Engineer: The target's binding site has an exposed tyrosine on a helix, a broad aromatic face for a binder to cover. The protein is 8-oxo-dGTP diphosphatase from Anaerosolibacter, possibly one domain of it, and the binder is a 93-residue minibinder.
Target sequence: MNRVYYVDGGNRKIELHLSKKSELEAYYDGCIVILFKNEKLIMAYHPKRKGWEFPGGKLEPDESIETCGIRESYEETGAVVRKLILLGKFIITTQEKKITSAIFYGEAEVIHPLPVDSEMEKVEEFDGLPENISFDDDIYKLVLTYIMDEMDEKIR
Starting binder, the first template: MKLKLILKQKGKNVKLEDIKEIKVYPDPVEIKGPDYSLVAFAVLITLKNGKRVFFAVQTKDPDEIETFKKKVSKIDVKQLDNGDLELLVEYKD

Computed backbone of the complex, before any changes:
């Protein structure tokens, strides 16, 4: 089932597209990985944003969006991902720019100690989203709802 | 059996002399979408100063896909002219 959400935040507009038939875009700026281990959420605390977030970031040169998701998961949480599933994308449009990001479901095989040079302060496991999320746009909540509703437990 | 992996280095600057350890994870990352199924090999390089550099290397070659789930027995590394790293990974049969 396809799910499309539009959020108008005044200064910016957010489009969220989720589907089992999601296709790769010709261009992404970056990605996020909704990361799990043993059915718990794996999130990192960003000291400058003072909030919890899933791993994600910008593409590096000559990097595919899939390898970006795997790399960012390690760099920001220490997680070595064993499975990655494309769920869709989100698009943030402001007066100045348009940012397109891929959204992955990810499963960690093992979590190493957070890399010393990480921008993140710490990593924790959660049963559900914590109160203090770095971004106030409900993307995480909507994607998690989609995962619970549409993904087969056998696949997860 | 042998697998060749190219670690693209743009922005990472790993030099052979700085490498302490290379680990290739034997269970590759399974990547799925509606119209494709791919694998990527996770590679962790630990430098002599303790810094960790992580690479994910995708492959579409069926023979490379069949090497996963086997134990890695040996890893040889060389640096290519463009600065990328080439790993030759040997697996136990």
């Amino acid at each position: 089932m396809n799910r499309v959400y539009y959020v108008d935040g005044g200064n910016r507009k957010i489009e969220l597209h989720l589907s089992k038939k999601s296709e790769l875009e010709a261009y992404y700026d970056g990605c996020i990985v909704i990361l799990f281990k043993n059915e718990k959420l794996i999130m990192a605390y960003h000291p400058k944003r003072k909030g919890w977030e899933f791993p994600g970031g910008k593409l590096e040169p000559d990097e595919s969006i899939e390898t970006c998701g795997i790399r960012e998961s390690y760099e920001e949480t220490g997680a070595v991902v064993r499975k990655l599933i494309l769920l869709g994308k989100f698009i943030i449009t402001t007066q100045e720019k348009k940012i397109t990001s891929a959204i992955f479901y990810g499963e960690a095989e093992v979590i190493h100690p957070l890399p010393v040079d990480s921008e993140m302060e710490k990593v924790e496991e959660f049963d559900g989203l914590p109160e203090n999320i770095s971004f106030d746009d409900d993307i995480y909540k909507l994607v998690l709802t989609y995962i619970m509703d549409e993904m087969d437990e056998k696949i997860r | 059996m042998k697998l060749k992996l190219i670690l693209k280095q743009k922005g990472k600057n790993v030099k052979l002399e700085d490498i302490k350890e290379i680990k290739v994870y034997p269970d590759p990352v399974e990547i799925k979408g509606p119209d494709y199924s791919l694998v990527a090999f996770a590679v962790l390089i630990t430098l002599k100063n303790g810094k960790r550099v992580f690479f994910a290397v995708q492959t579409k070659d069926p023979d490379e896909i069949e090497t996963f789930k086997k134990k890695v027995s040996k890893i040889d590394v060389k640096q290519l002219d463009n600065g990328d790293l080439e790993l030759l990974v040997e697996y136990k049969d």
What holds the two together?

Analyst: That tyrosine is the target's Tyr74. In the starting model, the binder's Leu44 and Phe54 pack against it, and the binder's Arg52 hydrogen-bonds to it and to the backbone of the target's Pro113 and Leu114. Alongside, binder strand 3 pairs with the target strand around Arg82, Leu84 and Leu86. These structures are modelled, and every verdict on binding is computed from them, not measured.

Engineer: The first round makes two replacements: Tyr25 to Asn, in a binder loop, and Lys69 to Ala, on the binder's helix. What is predicted?

Analyst: The new design is predicted to bind better, and it becomes the template. Tyr25 packs on the target's Val80 and hydrogen-bonds to its His112; Asn25 gives up both and hydrogen-bonds to the target's Glu109 instead. A small polar amide may suit that acid well. Residue 69 has no steady target contact before or after, though its share isn't tested separately.

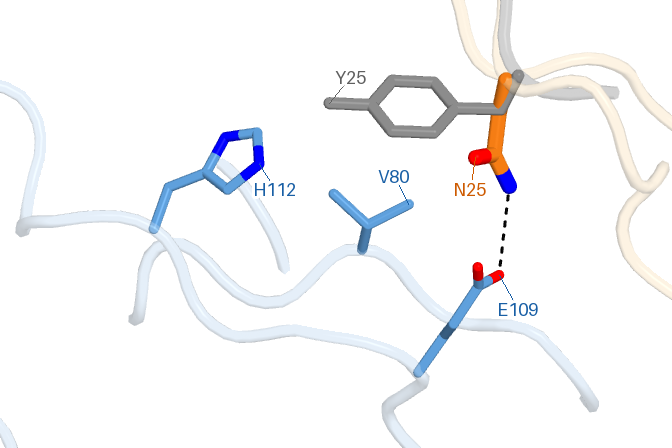
Close-up of Tyr25 to Asn, with the old side chain in gray, the new one in orange and the target's Val80, Glu109 and His112 in blue. Only one of the repeated predictions is pictured each time, with dashes for its possible hydrogen bonds; the text goes by what most predictions agree on, which may be fewer bonds.

Engineer: Next come Asp35 to Glu in a loop, Tyr36 to Glu on strand 4 and Lys51 to Tyr on strand 5.

Analyst: Predicted binding is greatly reduced, so the template stays. In the template, the binder's Tyr36 packs on the target's Leu24 and hydrogen-bonds to its Glu66, Lys51 only grazes the target's Asp117, and Asp35 has no steady contact. The triple variant gives no reliable model of the interface, so its new contacts can't be read. One plausible problem is Glu36, which would put a negative charge near the target's own Glu66.

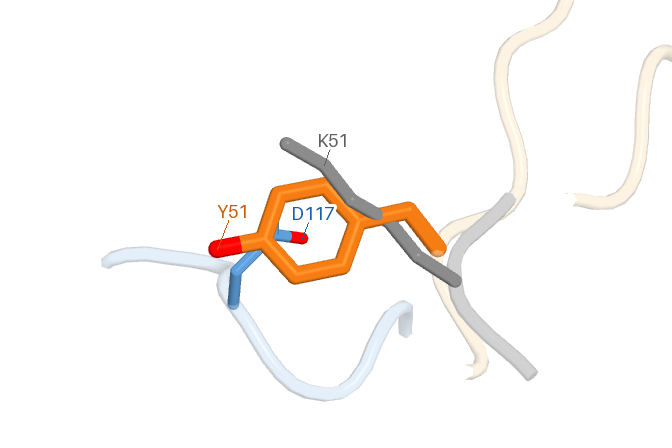
Close-up of Lys51 to Tyr, laid onto the earlier design's pose, with the target's Asp117.

Engineer: Now Lys32 to Glu on strand 3, with Phe54 to Leu on strand 5.

Analyst: This one is expected to be a stronger binder, and both replacements are carried forward. Residue 32 keeps its backbone hydrogen bonds with the target's Leu84 and Leu86. Phe54 covers the target's Ile70, Arg71 and Tyr74, whereas Leu54 packs on Tyr74 alone. The binder's Arg52 now packs on Tyr74 too, and Ile31 trades Ile70 for Leu84. Less packing at 54 doesn't explain a gain; removing a positive charge near the target's Lys83 might contribute.

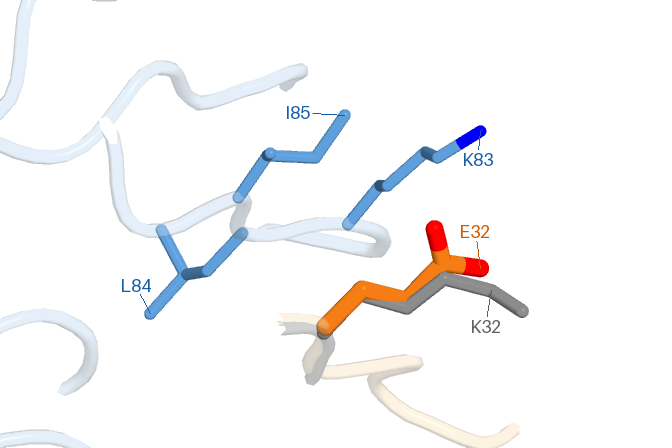
Close-up of Lys32 to Glu, with the target's Lys83, Leu84 and Ile85.

Engineer: What about Leu44 to Asp on strand 4 together with Lys51 to Asn on strand 5?

Analyst: The pair is predicted to be strongly deleterious, and the template is unchanged. Leu44 packs on the target's Tyr74, which Asp44 merely grazes, along with His112. Lys51, which by now packs on the target's Asp117 and forms a salt bridge with it, becomes an Asn that hydrogen-bonds to Asp117 and to the backbone of Val116. Hydrogen bonds made by the binder's Asn25, Tyr36 and Arg52 are also lost. A charged Asp is probably a poor substitute for a greasy Leu against an aromatic ring, but the two replacements aren't separated.

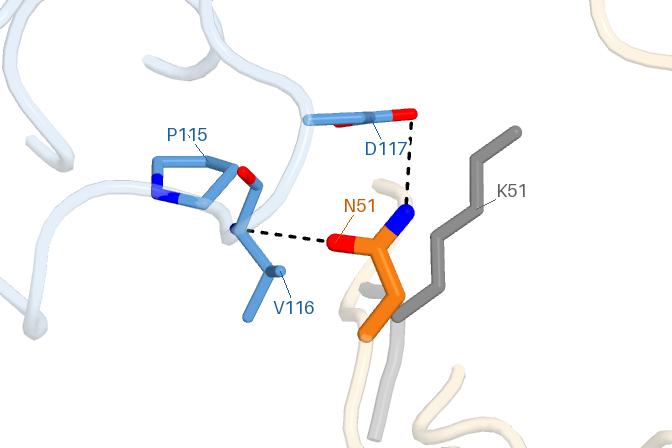
Close-up of Lys51 to Asn, with the target's Pro115, Val116 and Asp117.

Engineer: The following round has three: Lys10 to Ala and Asn49 to Ser, both in loops, and Gln58 to Glu on strand 5.

Analyst: Predicted binding is improved, and all three enter the template. Lys10 gives up its packing on the target's Pro61 and its salt bridge with Asp62, leaving Ala10 with only light contacts. Residue 49 touches nothing steadily in either version. Gln58 hydrogen-bonds to the target's Ser64; Glu58 does so as well and adds Thr67, although it sits close to the like-charged Glu66. The extra hydrogen bond to a hydroxyl may outweigh that repulsion.

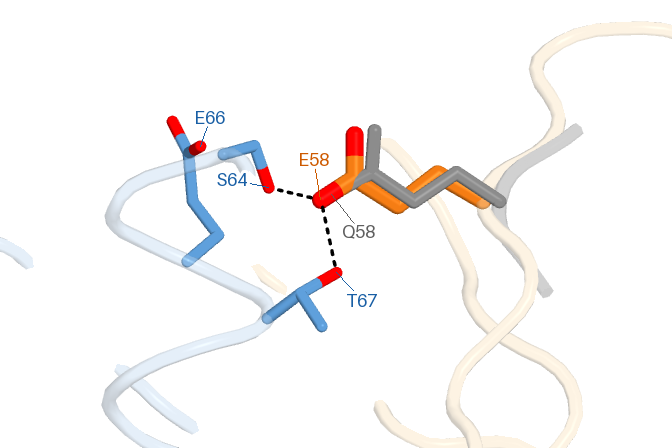
Close-up of Gln58 to Glu, with the target's Ser64, Glu66 and Thr67.

Engineer: Then Tyr36 to Leu on strand 4 and Leu54 to Gly on strand 5.

Analyst: The variant is predicted to bind far more weakly, so neither replacement is kept. Tyr36 is still packing on the target's Leu24 and hydrogen-bonding to Glu66, while Leu54 packs on Tyr74. With both changed, the modelled interface is no longer dependable. Glycine has no side chain to lay against Tyr74, and that may be part of the trouble.

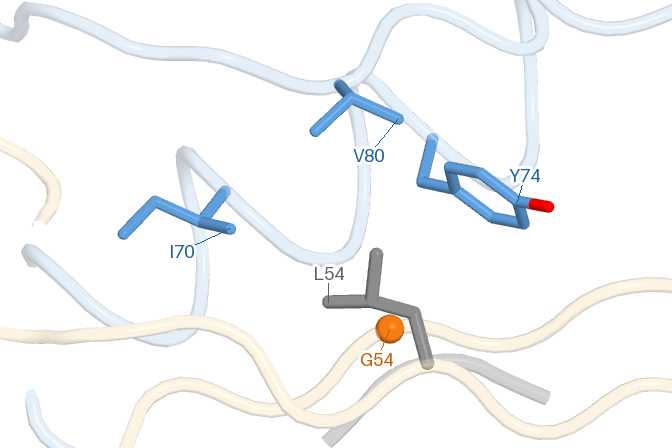
Close-up of Leu54 to Gly, with the target's Ile70, Tyr74 and Val80.

Engineer: Next are Asp27 to Gln in a loop, Glu32 back to Lys on strand 3, and the binder's own Glu66 to Pro on its helix.

Analyst: It is predicted to bind worse, and the template holds. Asp27 packs on the target's Glu109 despite the matching charge; Gln27 has no steady contact. Lys32 keeps the backbone pairing with the target's Leu84 and Leu86, and the binder's residue 66 touches nothing steadily either way. Elsewhere, the binder's Gln9 gains a hydrogen bond to the target's Asp62, while Lys51 stops packing on Asp117. Putting a positive charge back near the target's Lys83 may hurt, but three replacements share the result.

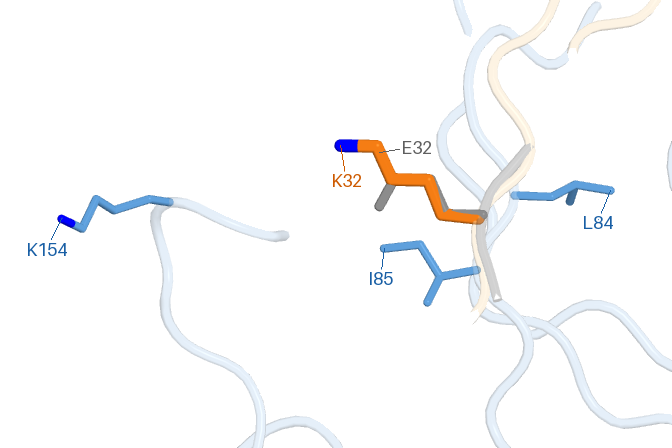
Close-up of Glu32 to Lys, with the target's Leu84, Ile85 and Lys154.

Engineer: How do Lys8 to Ile, in a loop, and Val29 to Tyr, on strand 3, fare?

Analyst: Much worse by prediction, and the template stands. Lys8 has no steady target contact, but Val29 packs on the target's Ile70 and Val81. The model of this variant can't be trusted for contacts. Tyrosine is far bulkier than valine and may not fit where Val29 sits.

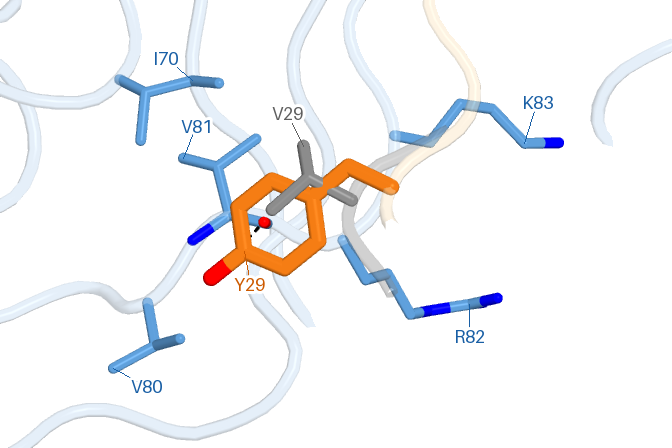
Close-up of Val29 to Tyr, with the target's Ile70, Val80, Val81, Arg82 and Lys83.

Engineer: Three more: Asn25 to Leu and Pro28 to Ile in loops, and Arg52 to Pro on strand 5.

Analyst: This variant is expected to be a much weaker binder, and it is set aside. Leu25 packs on the target's Val80 but gives up the hydrogen bond to Glu109. Residue 28 only brushes the target's Arg82 in both versions. Arg52 loses its hydrogen bonds to Tyr74 and to the backbone of Pro113 and Leu114; Pro52 just packs on Tyr74 and Pro115. Proline's side chain can't hydrogen-bond, a likely handicap here.

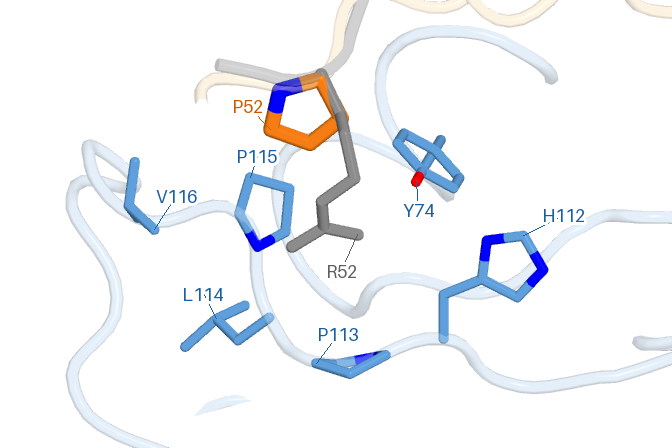
Close-up of Arg52 to Pro, with the target's Tyr74, His112, Pro113, Leu114, Pro115 and Val116.

Engineer: Suppose position 52 keeps its positive charge: Arg52 to Lys, again with Pro28 to Ile.

Analyst: Predicted binding still falls sharply, and the template remains. Lys52 packs on the target's Tyr74 but makes none of arginine's hydrogen bonds to Tyr74, Pro113 or Leu114. Charge alone therefore seems not to be enough, though Ile28 is present here too.

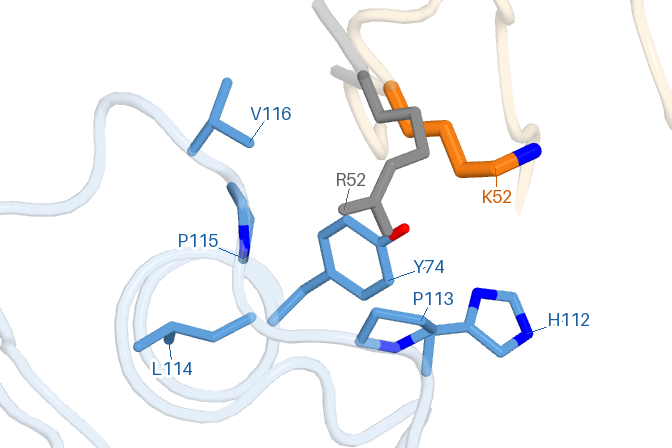
Close-up of Arg52 to Lys, with the target's Tyr74, His112, Pro113, Leu114, Pro115 and Val116.

Engineer: And two loop prolines, Pro28 to Trp and Pro34 to Ser?

Analyst: They are predicted to be markedly deleterious together, so both prolines stay. Trp28 makes the same light contact with the target's Arg82. Pro34 packs on the target's Lys20, Lys21 and Ser22; Ser34 loses Lys20 but gains backbone pairing with Ser22. The binder's Asn25 also loses its bond to Glu109. These modest shifts don't account for so large a drop.

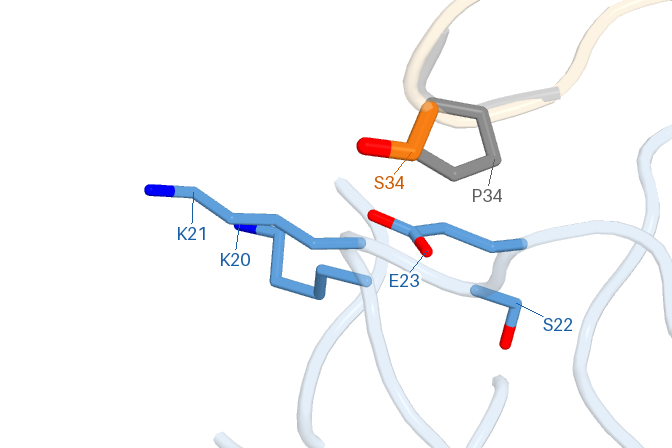
Close-up of Pro34 to Ser, with the target's Lys20, Lys21, Ser22 and Glu23.

Engineer: Another change at the same loop position, Pro34 to Ile, comes with Arg52 to Leu.

Analyst: Binding is predicted to be far weaker, and the template is kept. Ile34 has no steady hold on the target's Lys20, Lys21 or Ser22. Leu52 still packs on Tyr74, but being nonpolar it can't replace arginine's hydrogen bonds, which probably matters.

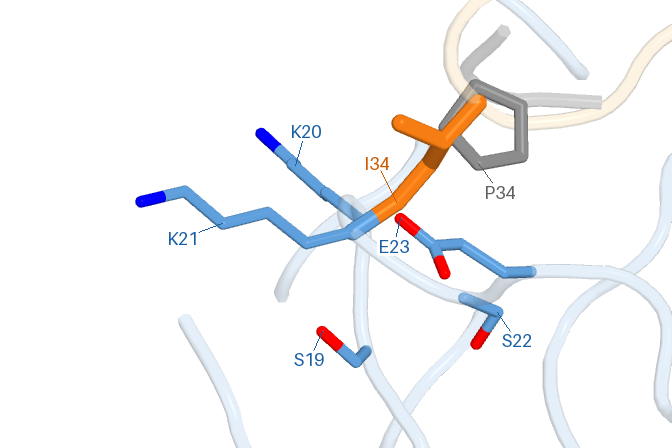
Close-up of Pro34 to Ile, with the target's Ser19, Lys20, Lys21, Ser22 and Glu23.

Engineer: Now Ala10 to Gly in a loop, plus Glu30 to Leu and Glu32 to Ser on strand 3.

Analyst: Predicted binding is essentially unchanged, so the template isn't replaced. Residue 10 touches the target only lightly either way. Residue 30 keeps its backbone pairing with the target's Arg82 and Leu84, and residue 32 keeps its own with Leu84 and Leu86. Bonds made by the backbone can survive a change of side chain, which may explain the tolerance.

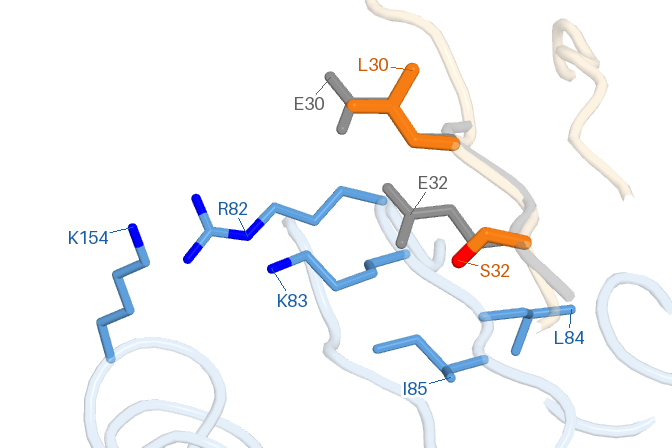
Close-up of Glu32 to Ser and Glu30 to Leu, with the target's Arg82, Lys83, Leu84, Ile85 and Lys154.

Engineer: Next, Asn25 to Asp in its loop and Glu58 to Ser on strand 5.

Analyst: The outcome is a much weaker predicted binder, and the template stays put. Asp25 swaps the hydrogen bond to the target's Glu109 for a salt bridge with Arg82. Ser58 has no steady contact, so the hydrogen bonds to the target's Ser64 and Thr67 vanish. Serine is probably too short to do glutamate's job, but the two effects can't be told apart.

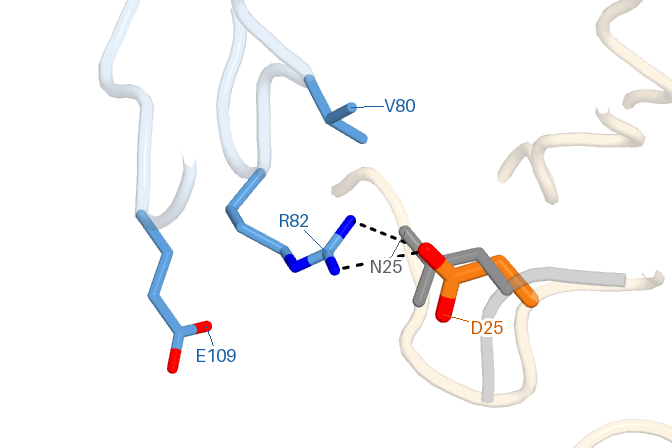
Close-up of Asn25 to Asp, with the target's Val80, Arg82 and Glu109.

Engineer: And Val29 to Ala on strand 3 with Ala56 to Ser on strand 5?

Analyst: The pair is predicted to bind more weakly, and the template is retained. Val29 packs on the target's Ile70 and Val81; Ala29 packs on Val81 and Arg82. Ala56 packs on Thr67 and Ile70, while Ser56 keeps only Thr67. Both positions thus let go of Ile70, perhaps because one side chain is now smaller and the other more polar.

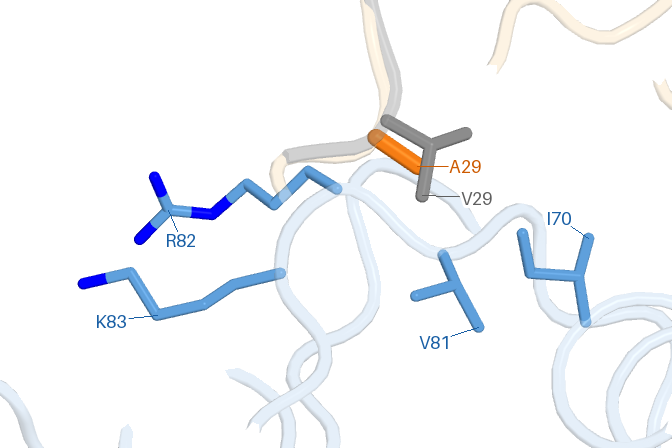
Close-up of Val29 to Ala, with the target's Ile70, Val81, Arg82 and Lys83.

Engineer: Which design finishes as the best?

Analyst: The template set by the round with Lys10 to Ala, Asn49 to Ser and Gln58 to Glu. It also carries Tyr25 to Asn, Lys69 to Ala, Lys32 to Glu and Phe54 to Leu, and is predicted to bind far better than the starting design.
Final binder: MKLKLILKQAGKNVKLEDIKEIKVNPDPVEIEGPDYSLVAFAVLITLKSGKRVLFAVETKDPDEIETFAKKVSKIDVKQLDNGDLELLVEYKD

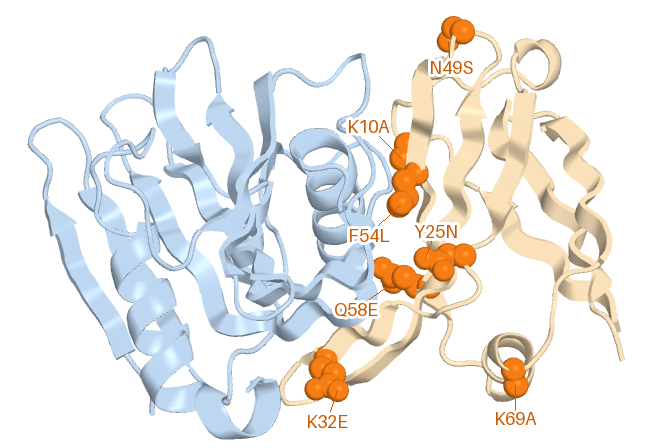
The whole final complex, with the target in pale blue, the binder in pale orange and the side chains that differ from the start as orange spheres.

Engineer: So what does this target want from a binder?

Analyst: The predictions favor arginine at 52, able to hydrogen-bond to the target's Tyr74 and the backbone of Pro113 and Leu114. Lys, Leu and Pro all do much worse there, though always with a companion replacement. Around Tyr74 they favor leucine at 44 and 54, and advise against Asp at the first and Gly at the second.

Next to that, small nonpolar residues suit the target's Ile70: valine at 29 and alanine at 56. Tyr36 should stay, to meet the target's Leu24 and Glu66, and so should Pro34, against Lys20 to Ser22. Asn25 and Glu58 offer polar groups to Glu109 and to Ser64 and Thr67. On strand 3, backbone pairing matters more than the side chains at 30 and 32, though lysine at 32 looks unhelpful. Most of these lessons come from combined replacements, so each is a lead to test singly.